Researcher: The target is shikimate kinase from Bacillota.

Target sequence: MNIVLIGFMGTGKSTIGRKLAAKLGMEFYDTDQDIEEVTGMTIPQLFKKHGEIRFRSEEAAAVKRAMRKDGRVIATGGGVVLNPDNVALLKQNSFMVCLTADKDTIYERVRRKKNRPLLHGDMQKNIERLLKEREPYYQVADIYIDTSACSVEEVEQQIIEAFKAGQER

Starting minibinder: SDFGYISDEWFKKLKKVKDEEEFFKFMRELREELVEKQGMSFSDFMDLFIILGLIFFPNIEEVKELFRKAF

Here is the predicted structure of the unmutated complex.
Amino acid sequence: MNIVLIGFMGTGKSTIGRKLAAKLGMEFYDTDQDIEEVTGMTIPQLFKKHGEIRFRSEEAAAVKRAMRKDGRVIATGGGVVLNPDNVALLKQNSFMVCLTADKDTIYERVRRKKNRPLLHGDMQKNIERLLKEREPYYQVADIYIDTSACSVEEVEQQIIEAFKAGQER
Amino acid sequence: SDFGYISDEWFKKLKKVKDEEEFFKFMRELREELVEKQGMSFSDFMDLFIILGLIFFPNIEEVKELFRKAF
Repeated sequence: MNIVLIGFMGTGKSTIGRKLAAKLGMEFYDTDQDIEEVTGMTIPQLFKKHGEIRFRSEEAAAVKRAMRKDGRVIATGGGVVLNPDNVALLKQNSFMVCLTADKDTIYERVRRKKNRPLLHGDMQKNIERLLKEREPYYQVADIYIDTSACSVEEVEQQIIEAFKAGQER
Repeated sequence: SDFGYISDEWFKKLKKVKDEEEFFKFMRELREELVEKQGMSFSDFMDLFIILGLIFFPNIEEVKELFRKAF
């Protein structure tokens, strides 16, 4: 069984995924990193040379490769869930976790926490707008963890407890 | 890969953006900083492009189309 992490930007998928994999003795797998390793190009290079359609095709192929083995913690790029074929593959023999954060937390994580705003609240409003657009696509996970309310260690512990409880059933 | 930090210097540059061409130049430079130097994922950068683009272009589908043209 794999653990799959989904979520919007700034929710900590890669950071939490690496730490979780280390604690569980599982392999960490990042779909964006896989695309770059397999293609020999950075994702910006791939996108510039071949465009979005090719990038989305490589992203789907990366999901397929990620799911070839069990015992992985898989961090997904933010656009992966927009394709229902990717979601169908990721749900096979997996425990899917959606990491969430509120608009203010995402804003602070994109900016230095100590910085005073140089712009009014337009960026936070735009984050909220994009979150609302993406919310329906995230309604596919087994559990939802609000990273705004928890330390990284608390998030890791909640995932571990829920994953182990699911395996005992 | 989860985060890119936008320093105050970049926000000062953003305030000076006046049109679409200047926005694309700003975002290409910001991409180099956040993705290539700081390790932000390109998927997260795509969302950041939309978030910042909506400051200047209120239609979200137009901003998504602008991304496809710029990158």

Modeller: All structures and binding effects here are computed, not measured, and may be mistaken.

Researcher: The first binder mutant has glycine in place of Asp8, which hydrogen-bonds to target Asn115, and tryptophan in place of Ile55, which rests against target Asp122. What happens?

Modeller: It scores below the starting design, which remains the incumbent, our best so far. No reliable pose emerges, so contacts cannot explain the drop.

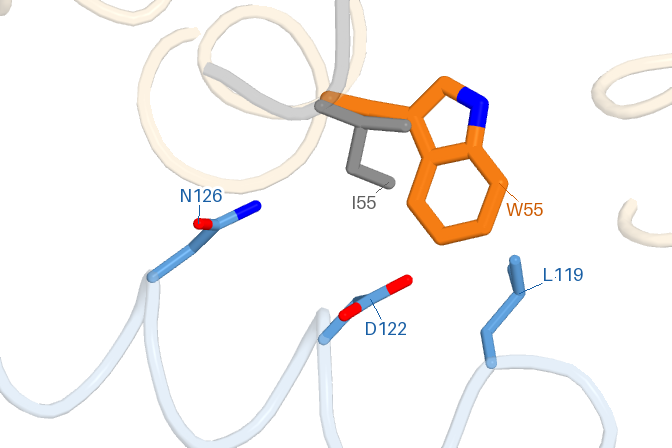
Tryptophan in place of Ile55 near target Leu119, Asp122 and Asn126, with the old side chain gray, the new orange and target residues blue. The close-ups each come from a single predicted structure, whose polar contacts are dashed; some don't hold up in repeat predictions, and the text doesn't count them.

Researcher: What about valine in place of Gly4 and leucine in place of Phe11? Gly4 grazes target Arg109 and Val110; Phe11 contacts target Arg111, Leu118, Leu119 and Met123.

Modeller: The modelled interface improves greatly, and both substitutions carry forward. Val4 packs against target Val110, Leu11 keeps target Arg111 and Leu119, and binder Ile6 gains a backbone hydrogen bond to Arg111. Valine may steady the loop while the smaller leucine lets it settle, but their effects are not separated.

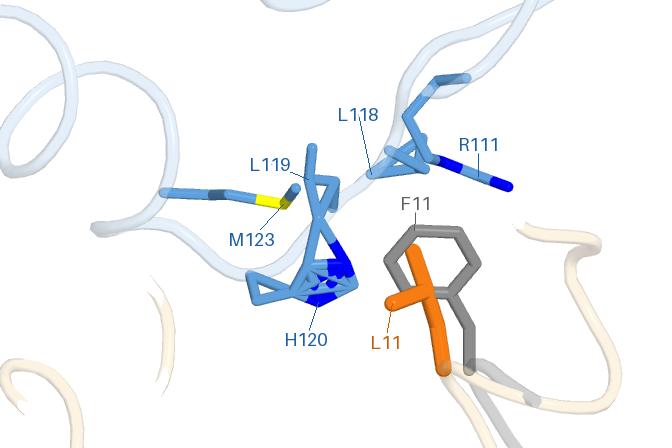
Leucine in place of Phe11, with target Arg111, Leu118, Leu119 and Met123.

Researcher: And glutamate in place of Asp2, with proline in place of Ile60? Asp2 hydrogen-bonds to the target backbone from Lys13 to Thr15; Ile60 skims target Arg129, Leu130 and Glu133.

Modeller: That mutant scores far below the incumbent. Its placement is uncertain, but glutamate might overreach the backbone site, and proline might distort the fourth helix.

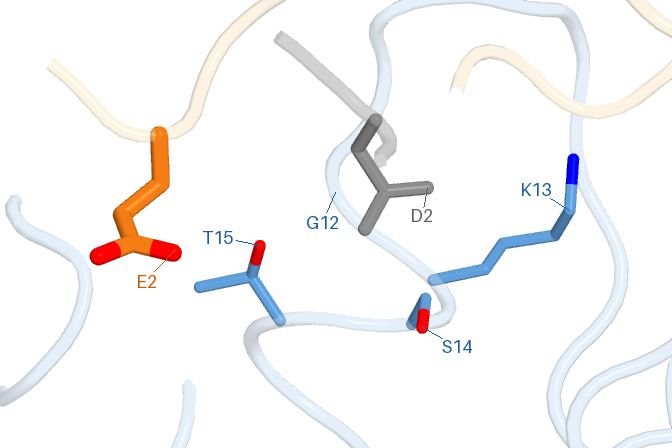
Glutamate in place of Asp2, overlaid on the earlier design's pose beside target Gly12, Lys13, Ser14 and Thr15.

Researcher: Take leucine in place of Asp47, tyrosine in place of Ile50, phenylalanine in place of Leu54 and leucine in place of Phe67. Asp47 salt-bridges to target Arg134, Ile50 touches target Leu130, Leu54 meets target Asn126 and Arg129, and Phe67 meets target Phe47.

Modeller: Together they are predicted to be severely damaging. There is no dependable pose; a lost salt bridge and crowding by the larger rings are possible causes.

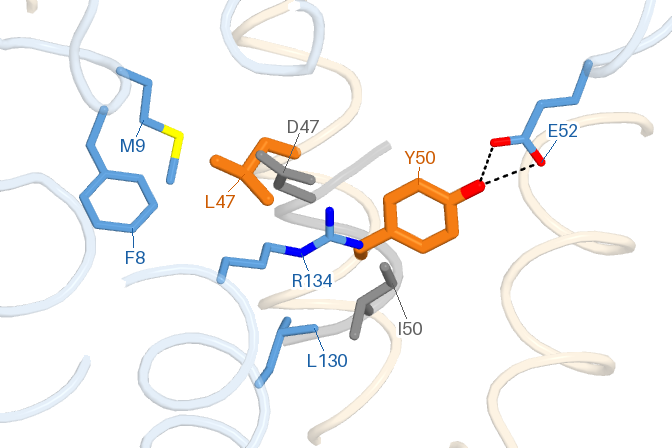
Leucine in place of Asp47 and tyrosine in place of Ile50, near target Met9, Leu130 and Arg134.

Researcher: How does methionine in place of Arg31 fare? That second-helix arginine lies against target Pro44.

Modeller: The mutant is predicted to bind more tightly and becomes the incumbent. Met31 keeps the contact, and an uncharged, hydrophobic chain probably suits the proline ring better.

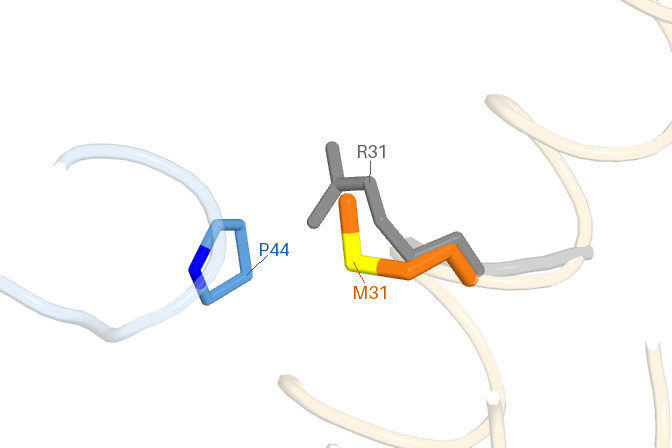
Methionine in place of Arg31, beside target Pro44.

Researcher: Now arginine in place of Tyr5, which contacts target Arg111 and Arg112, and valine in place of Phe71, which brushes target Phe47 and Lys48?

Modeller: The modelled interface deteriorates sharply. Arg5 sits near target Arg112, Val71 meets target Phe47, and binder Ile6 loses its hydrogen bond to target Arg111. Repulsion between arginines is plausible, though the valine may contribute.

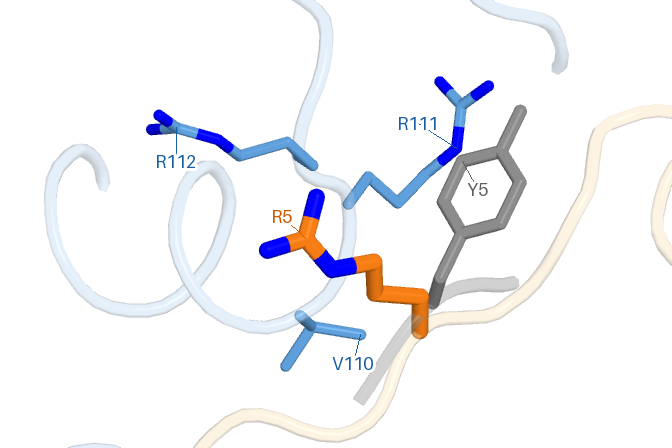
Arginine in place of Tyr5, with target Val110, Arg111 and Arg112.

Researcher: What about just histidine in place of Tyr5, beside those same target arginines?

Modeller: It scores level with the incumbent and is not kept. His5 touches target Arg112. Binder Val4 gains a backbone hydrogen bond with target Arg109 while binder Leu11 loses target Met123, perhaps an even trade.

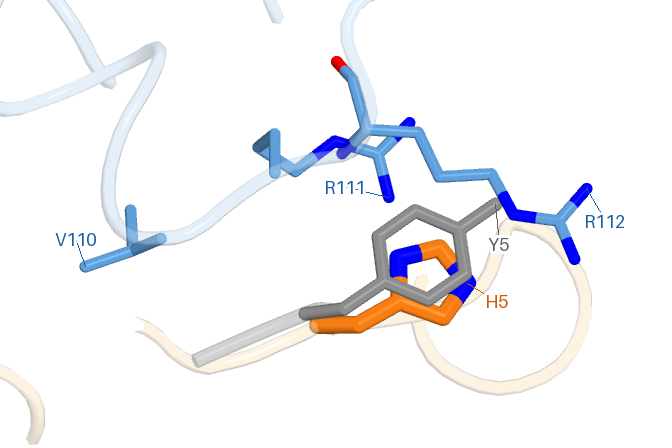
Histidine in place of Tyr5, with target Val110, Arg111 and Arg112.

Researcher: Suppose histidine in place of Tyr5 comes with lysine in place of Phe24, glutamate in place of Met46 and histidine in place of Phe56. Met46 leans on target Phe47; neither binder phenylalanine has a steady target contact.

Modeller: This scores above the incumbent, so all four carry forward. His5 hydrogen-bonds to the backbone of target Arg111, and Glu46 forms a salt bridge with target Arg56, despite target Glu52 nearby. Since His5 alone is neutral, the bridge is a tempting explanation, but no mutant isolates it.

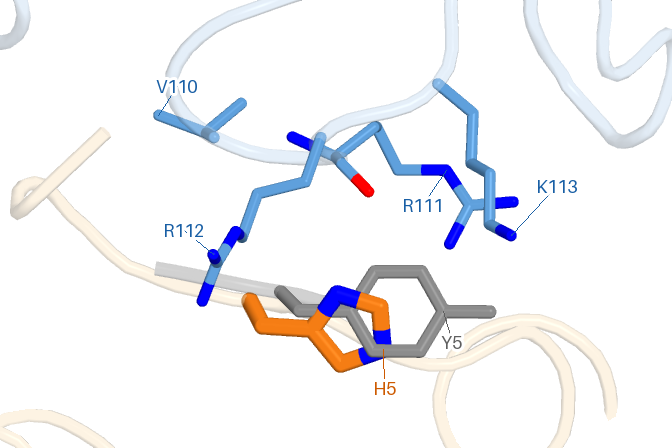
Histidine in place of Tyr5, with target Val110, Arg111, Arg112 and Lys113.

Researcher: And lysine in place of Phe42, which sits among target Ile43, Phe47 and Phe55?

Modeller: It is predicted to bind more weakly. Lys42 keeps those neighbours and adds a backbone hydrogen bond to target Asp32, but its charge probably suits neither the hydrophobic patch nor nearby target Arg56.

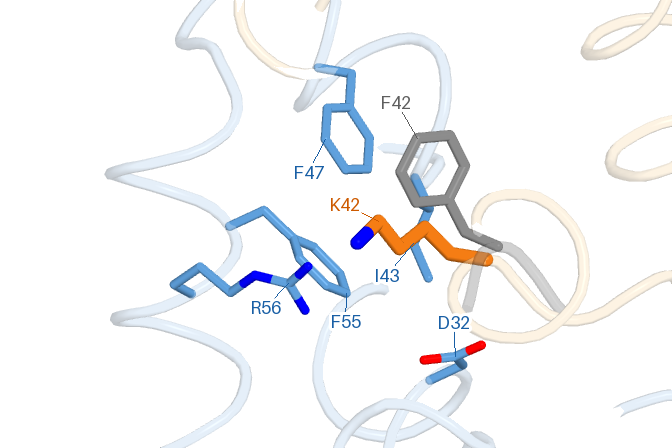
Lysine in place of Phe42, among target Asp32, Ile43, Phe47, Phe55 and Arg56.

Researcher: What does isoleucine in place of Glu36 do? The glutamate grazes target Thr42 and Pro44.

Modeller: The modelled interface is essentially unchanged, and the incumbent stays. Ile36 hardly reaches Pro44, so the position seems peripheral.

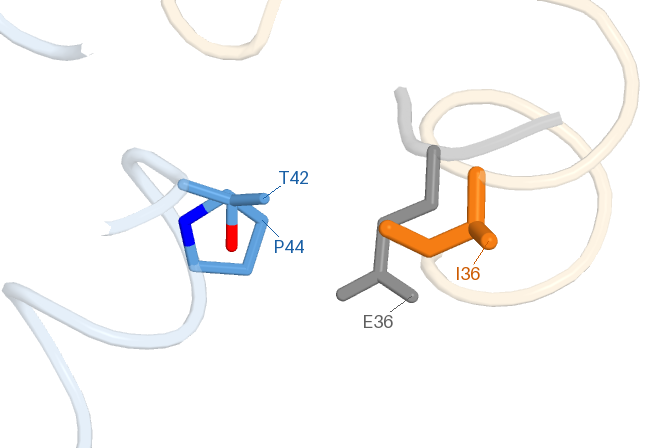
Isoleucine in place of Glu36, near target Thr42 and Pro44.

Researcher: Consider tyrosine in place of Leu48, which contacts target Met9 from the third helix.

Modeller: That is predicted to be very damaging. Tyr48 keeps Met9 and hydrogen-bonds to the backbone of target Val110, but binder Val4 loses Val110 and binder Ile51 loses target Phe8. The ring seems to displace its neighbours.

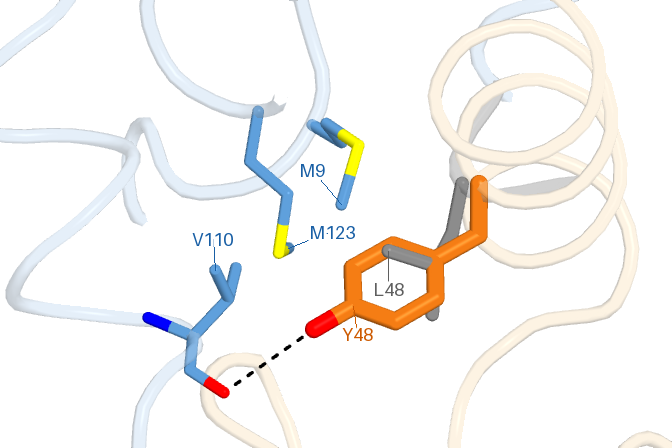
Tyrosine in place of Leu48, with target Met9, Val110 and Met123.

Researcher: How about glutamate in place of His5, which bonds to target Arg111's backbone and touches target Arg112?

Modeller: It is predicted to be tolerated, without gain, so His5 stays. Glu5 lies against Arg112 with no salt bridge, suggesting that an opposite charge earns little here.

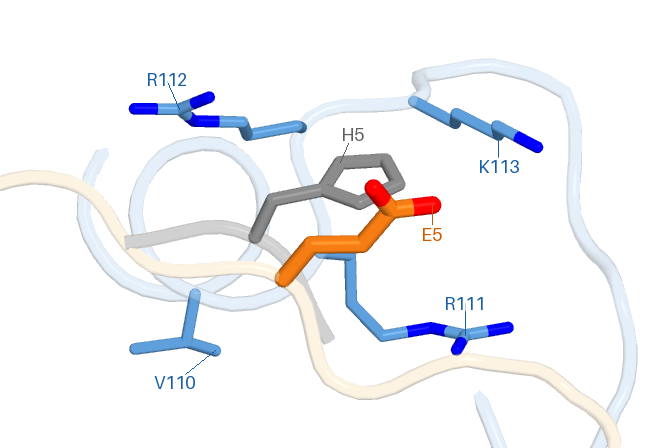
Glutamate in place of His5, beside target Arg111, Arg112 and Lys113.

Researcher: And isoleucine in place of Val4, against target Val110?

Modeller: The two designs score alike, and valine remains. Ile4 makes the same contact, so the extra carbon apparently adds little.

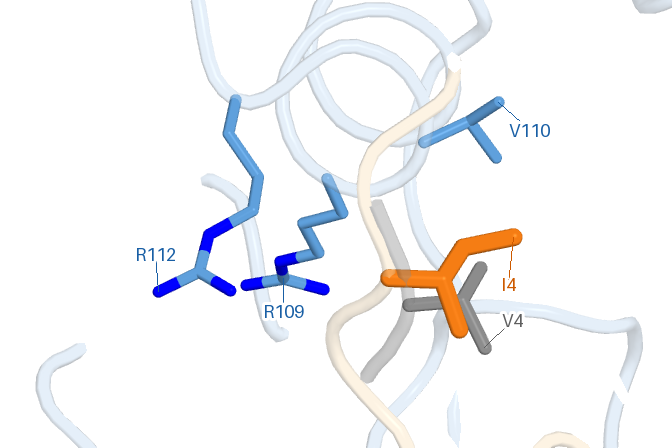
Isoleucine in place of Val4, with target Arg109, Val110 and Arg112.

Researcher: What of phenylalanine in place of Asp47? The aspartate touches target Phe8, Met9 and Leu130 and pairs with target Arg134.

Modeller: The mutant is predicted to bind far more weakly. The ring keeps those neighbours and reaches target Gly78, but the salt bridge is gone. Both hydrophobic replacements here accompany large drops, suggesting that Arg134 needs a charged partner.

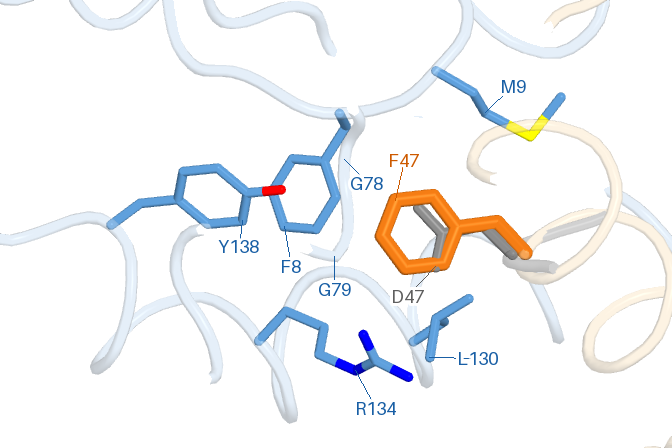
Phenylalanine in place of Asp47, among target Phe8, Met9, Gly78, Leu130 and Arg134.

Researcher: Next, leucine in place of Met31, on target Pro44?

Modeller: It scores about the same, so methionine stays. Leu31 also covers Pro44, consistent with either hydrophobic chain serving.

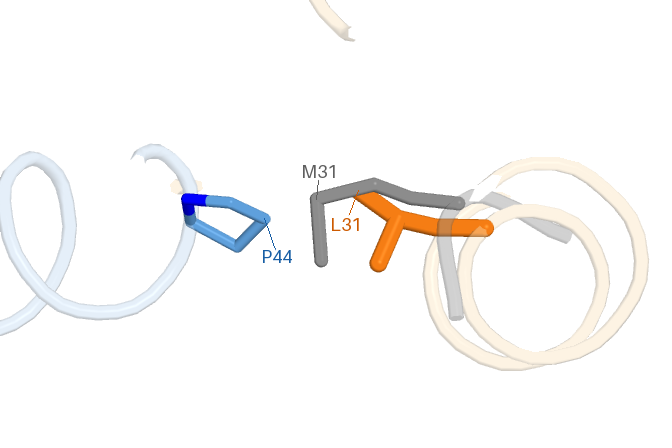
Leucine in place of Met31, beside target Pro44.

Researcher: Take aspartate in place of Ser1, leucine in place of Ile6, arginine in place of Leu14 and tyrosine in place of Ser43. Ser1 has no lasting contact, Ile6's backbone bonds to target Val110 and Arg111, Leu14 meets target Leu119, and Ser43 meets target Gly77.

Modeller: The modelled interface deteriorates greatly. Asp1 bonds to target Thr15, Leu6 and Arg14 retain the old partners, and Tyr43 spreads over target Gly77 to Gly79 and Arg134. However, binder Asp44 loses its salt bridge to target Lys13, and binder Leu48 loses target Met9. Tyrosine may wedge the helix away, though the blame cannot be assigned.

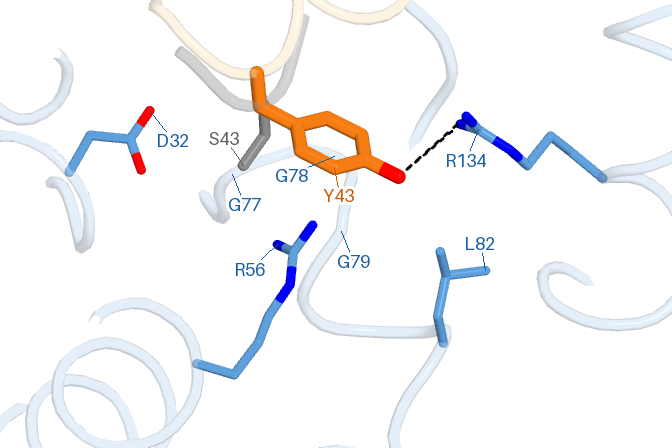
Tyrosine in place of Ser43, with target Gly77, Gly78, Gly79 and Arg134.

Researcher: What about isoleucine in place of Val35, aspartate in place of Glu36, glutamate in place of Asp44 and aspartate in place of Glu46? The first two border target Pro44; the others pair with target Lys13 and Arg56, respectively.

Modeller: This scores far below the incumbent. Little changes around Pro44, and Asp46 keeps its bridge. Glu44 trades Lys13 for the backbone of target Gly10, while binder Arg68 loses its bridge to target Glu52. Charges are conserved, so side-chain length probably matters.

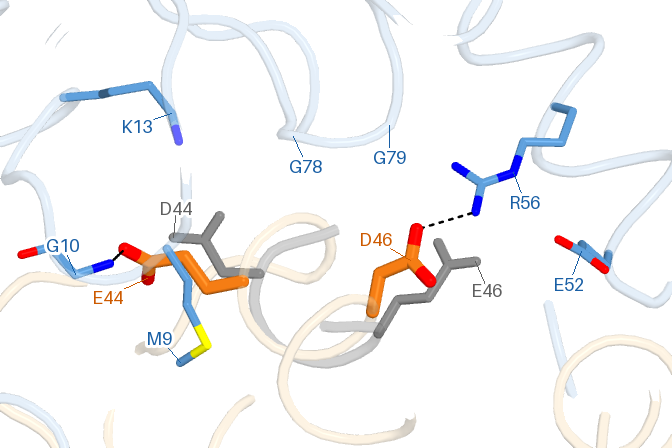
Glutamate in place of Asp44 and aspartate in place of Glu46, near target Gly10, Lys13, Glu52 and Arg56.

Researcher: And threonine in place of Ile6 with aspartate in place of Leu11? Ile6 makes those backbone bonds; Leu11 contacts target Arg111, Leu118, Leu119 and Met123.

Modeller: Weaker binding is predicted. The pose shifts, Thr6 merely brushes target Asn115, and Asp11 bonds to target Leu118's backbone. Several binder loop contacts vanish, perhaps because the polar replacements favor a different seating.

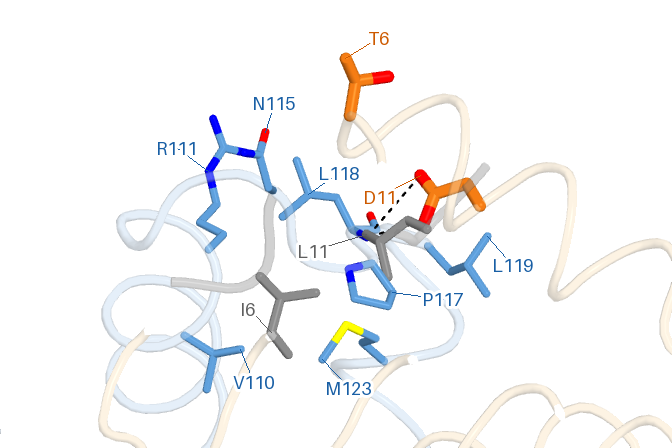
Threonine in place of Ile6 and aspartate in place of Leu11, near target Val110, Asn115, Leu118 and Leu119.

Researcher: How about phenylalanine in place of both Leu11, in that same patch, and Leu14, on target Leu119?

Modeller: The mutant scores below the incumbent. Both rings retain the leucines' partners, but binder Ile6 loses its backbone bond with target Val110, and binder His5 leaves target Arg112. Added bulk may dislodge the loop.

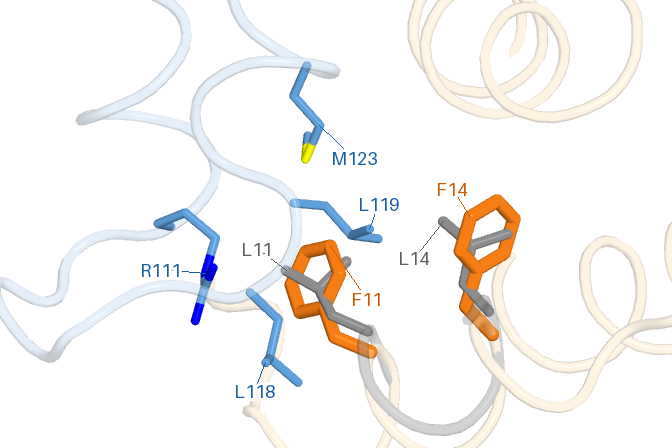
Phenylalanine in place of Leu11 and Leu14, with target Arg111, Leu118, Leu119 and Met123.

Researcher: Which design comes out best overall?

Modeller: The incumbent carrying Val4, His5, Leu11, Lys24, Met31, Glu46 and His56. It scores far above the start, with a confidently modelled interface.

Its sequence: SDFVHISDEWLKKLKKVKDEEEFKKFMRELMEELVEKQGMSFSDFEDLFIILGLIHFPNIEEVKELFRKAF

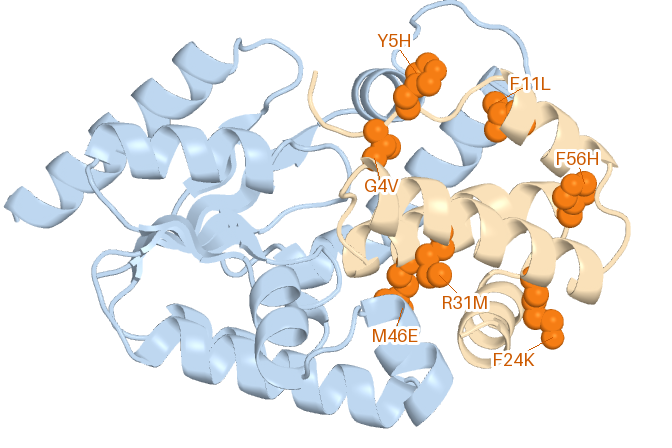
The final complex, target pale blue and binder pale orange, with side chains that differ from the start as orange spheres.

Researcher: So what does this target want from a binder?

Modeller: The predictions favor a third helix with well-placed acids: Asp47 for target Arg134 most clearly, and probably Asp44 for target Lys13 and Glu46 for target Arg56. They favor hydrophobic partners too: binder Phe42 against target Ile43, Phe47 and Phe55, and methionine or leucine at binder position 31 against target Pro44.

The binder's opening loop appears best seated along target Val110 to Arg112, with valine or isoleucine at position 4, backbone bonds from position 6, and leucine at nearby position 11. Position 5 accepts tyrosine, histidine or glutamate.

They disfavor positive charge at binder positions 31, 42 and possibly 5, and the large rings tried at 47, 48 and possibly 11, 14 and 43. Be wary of new contacts that cost an existing salt bridge or unseat the loop.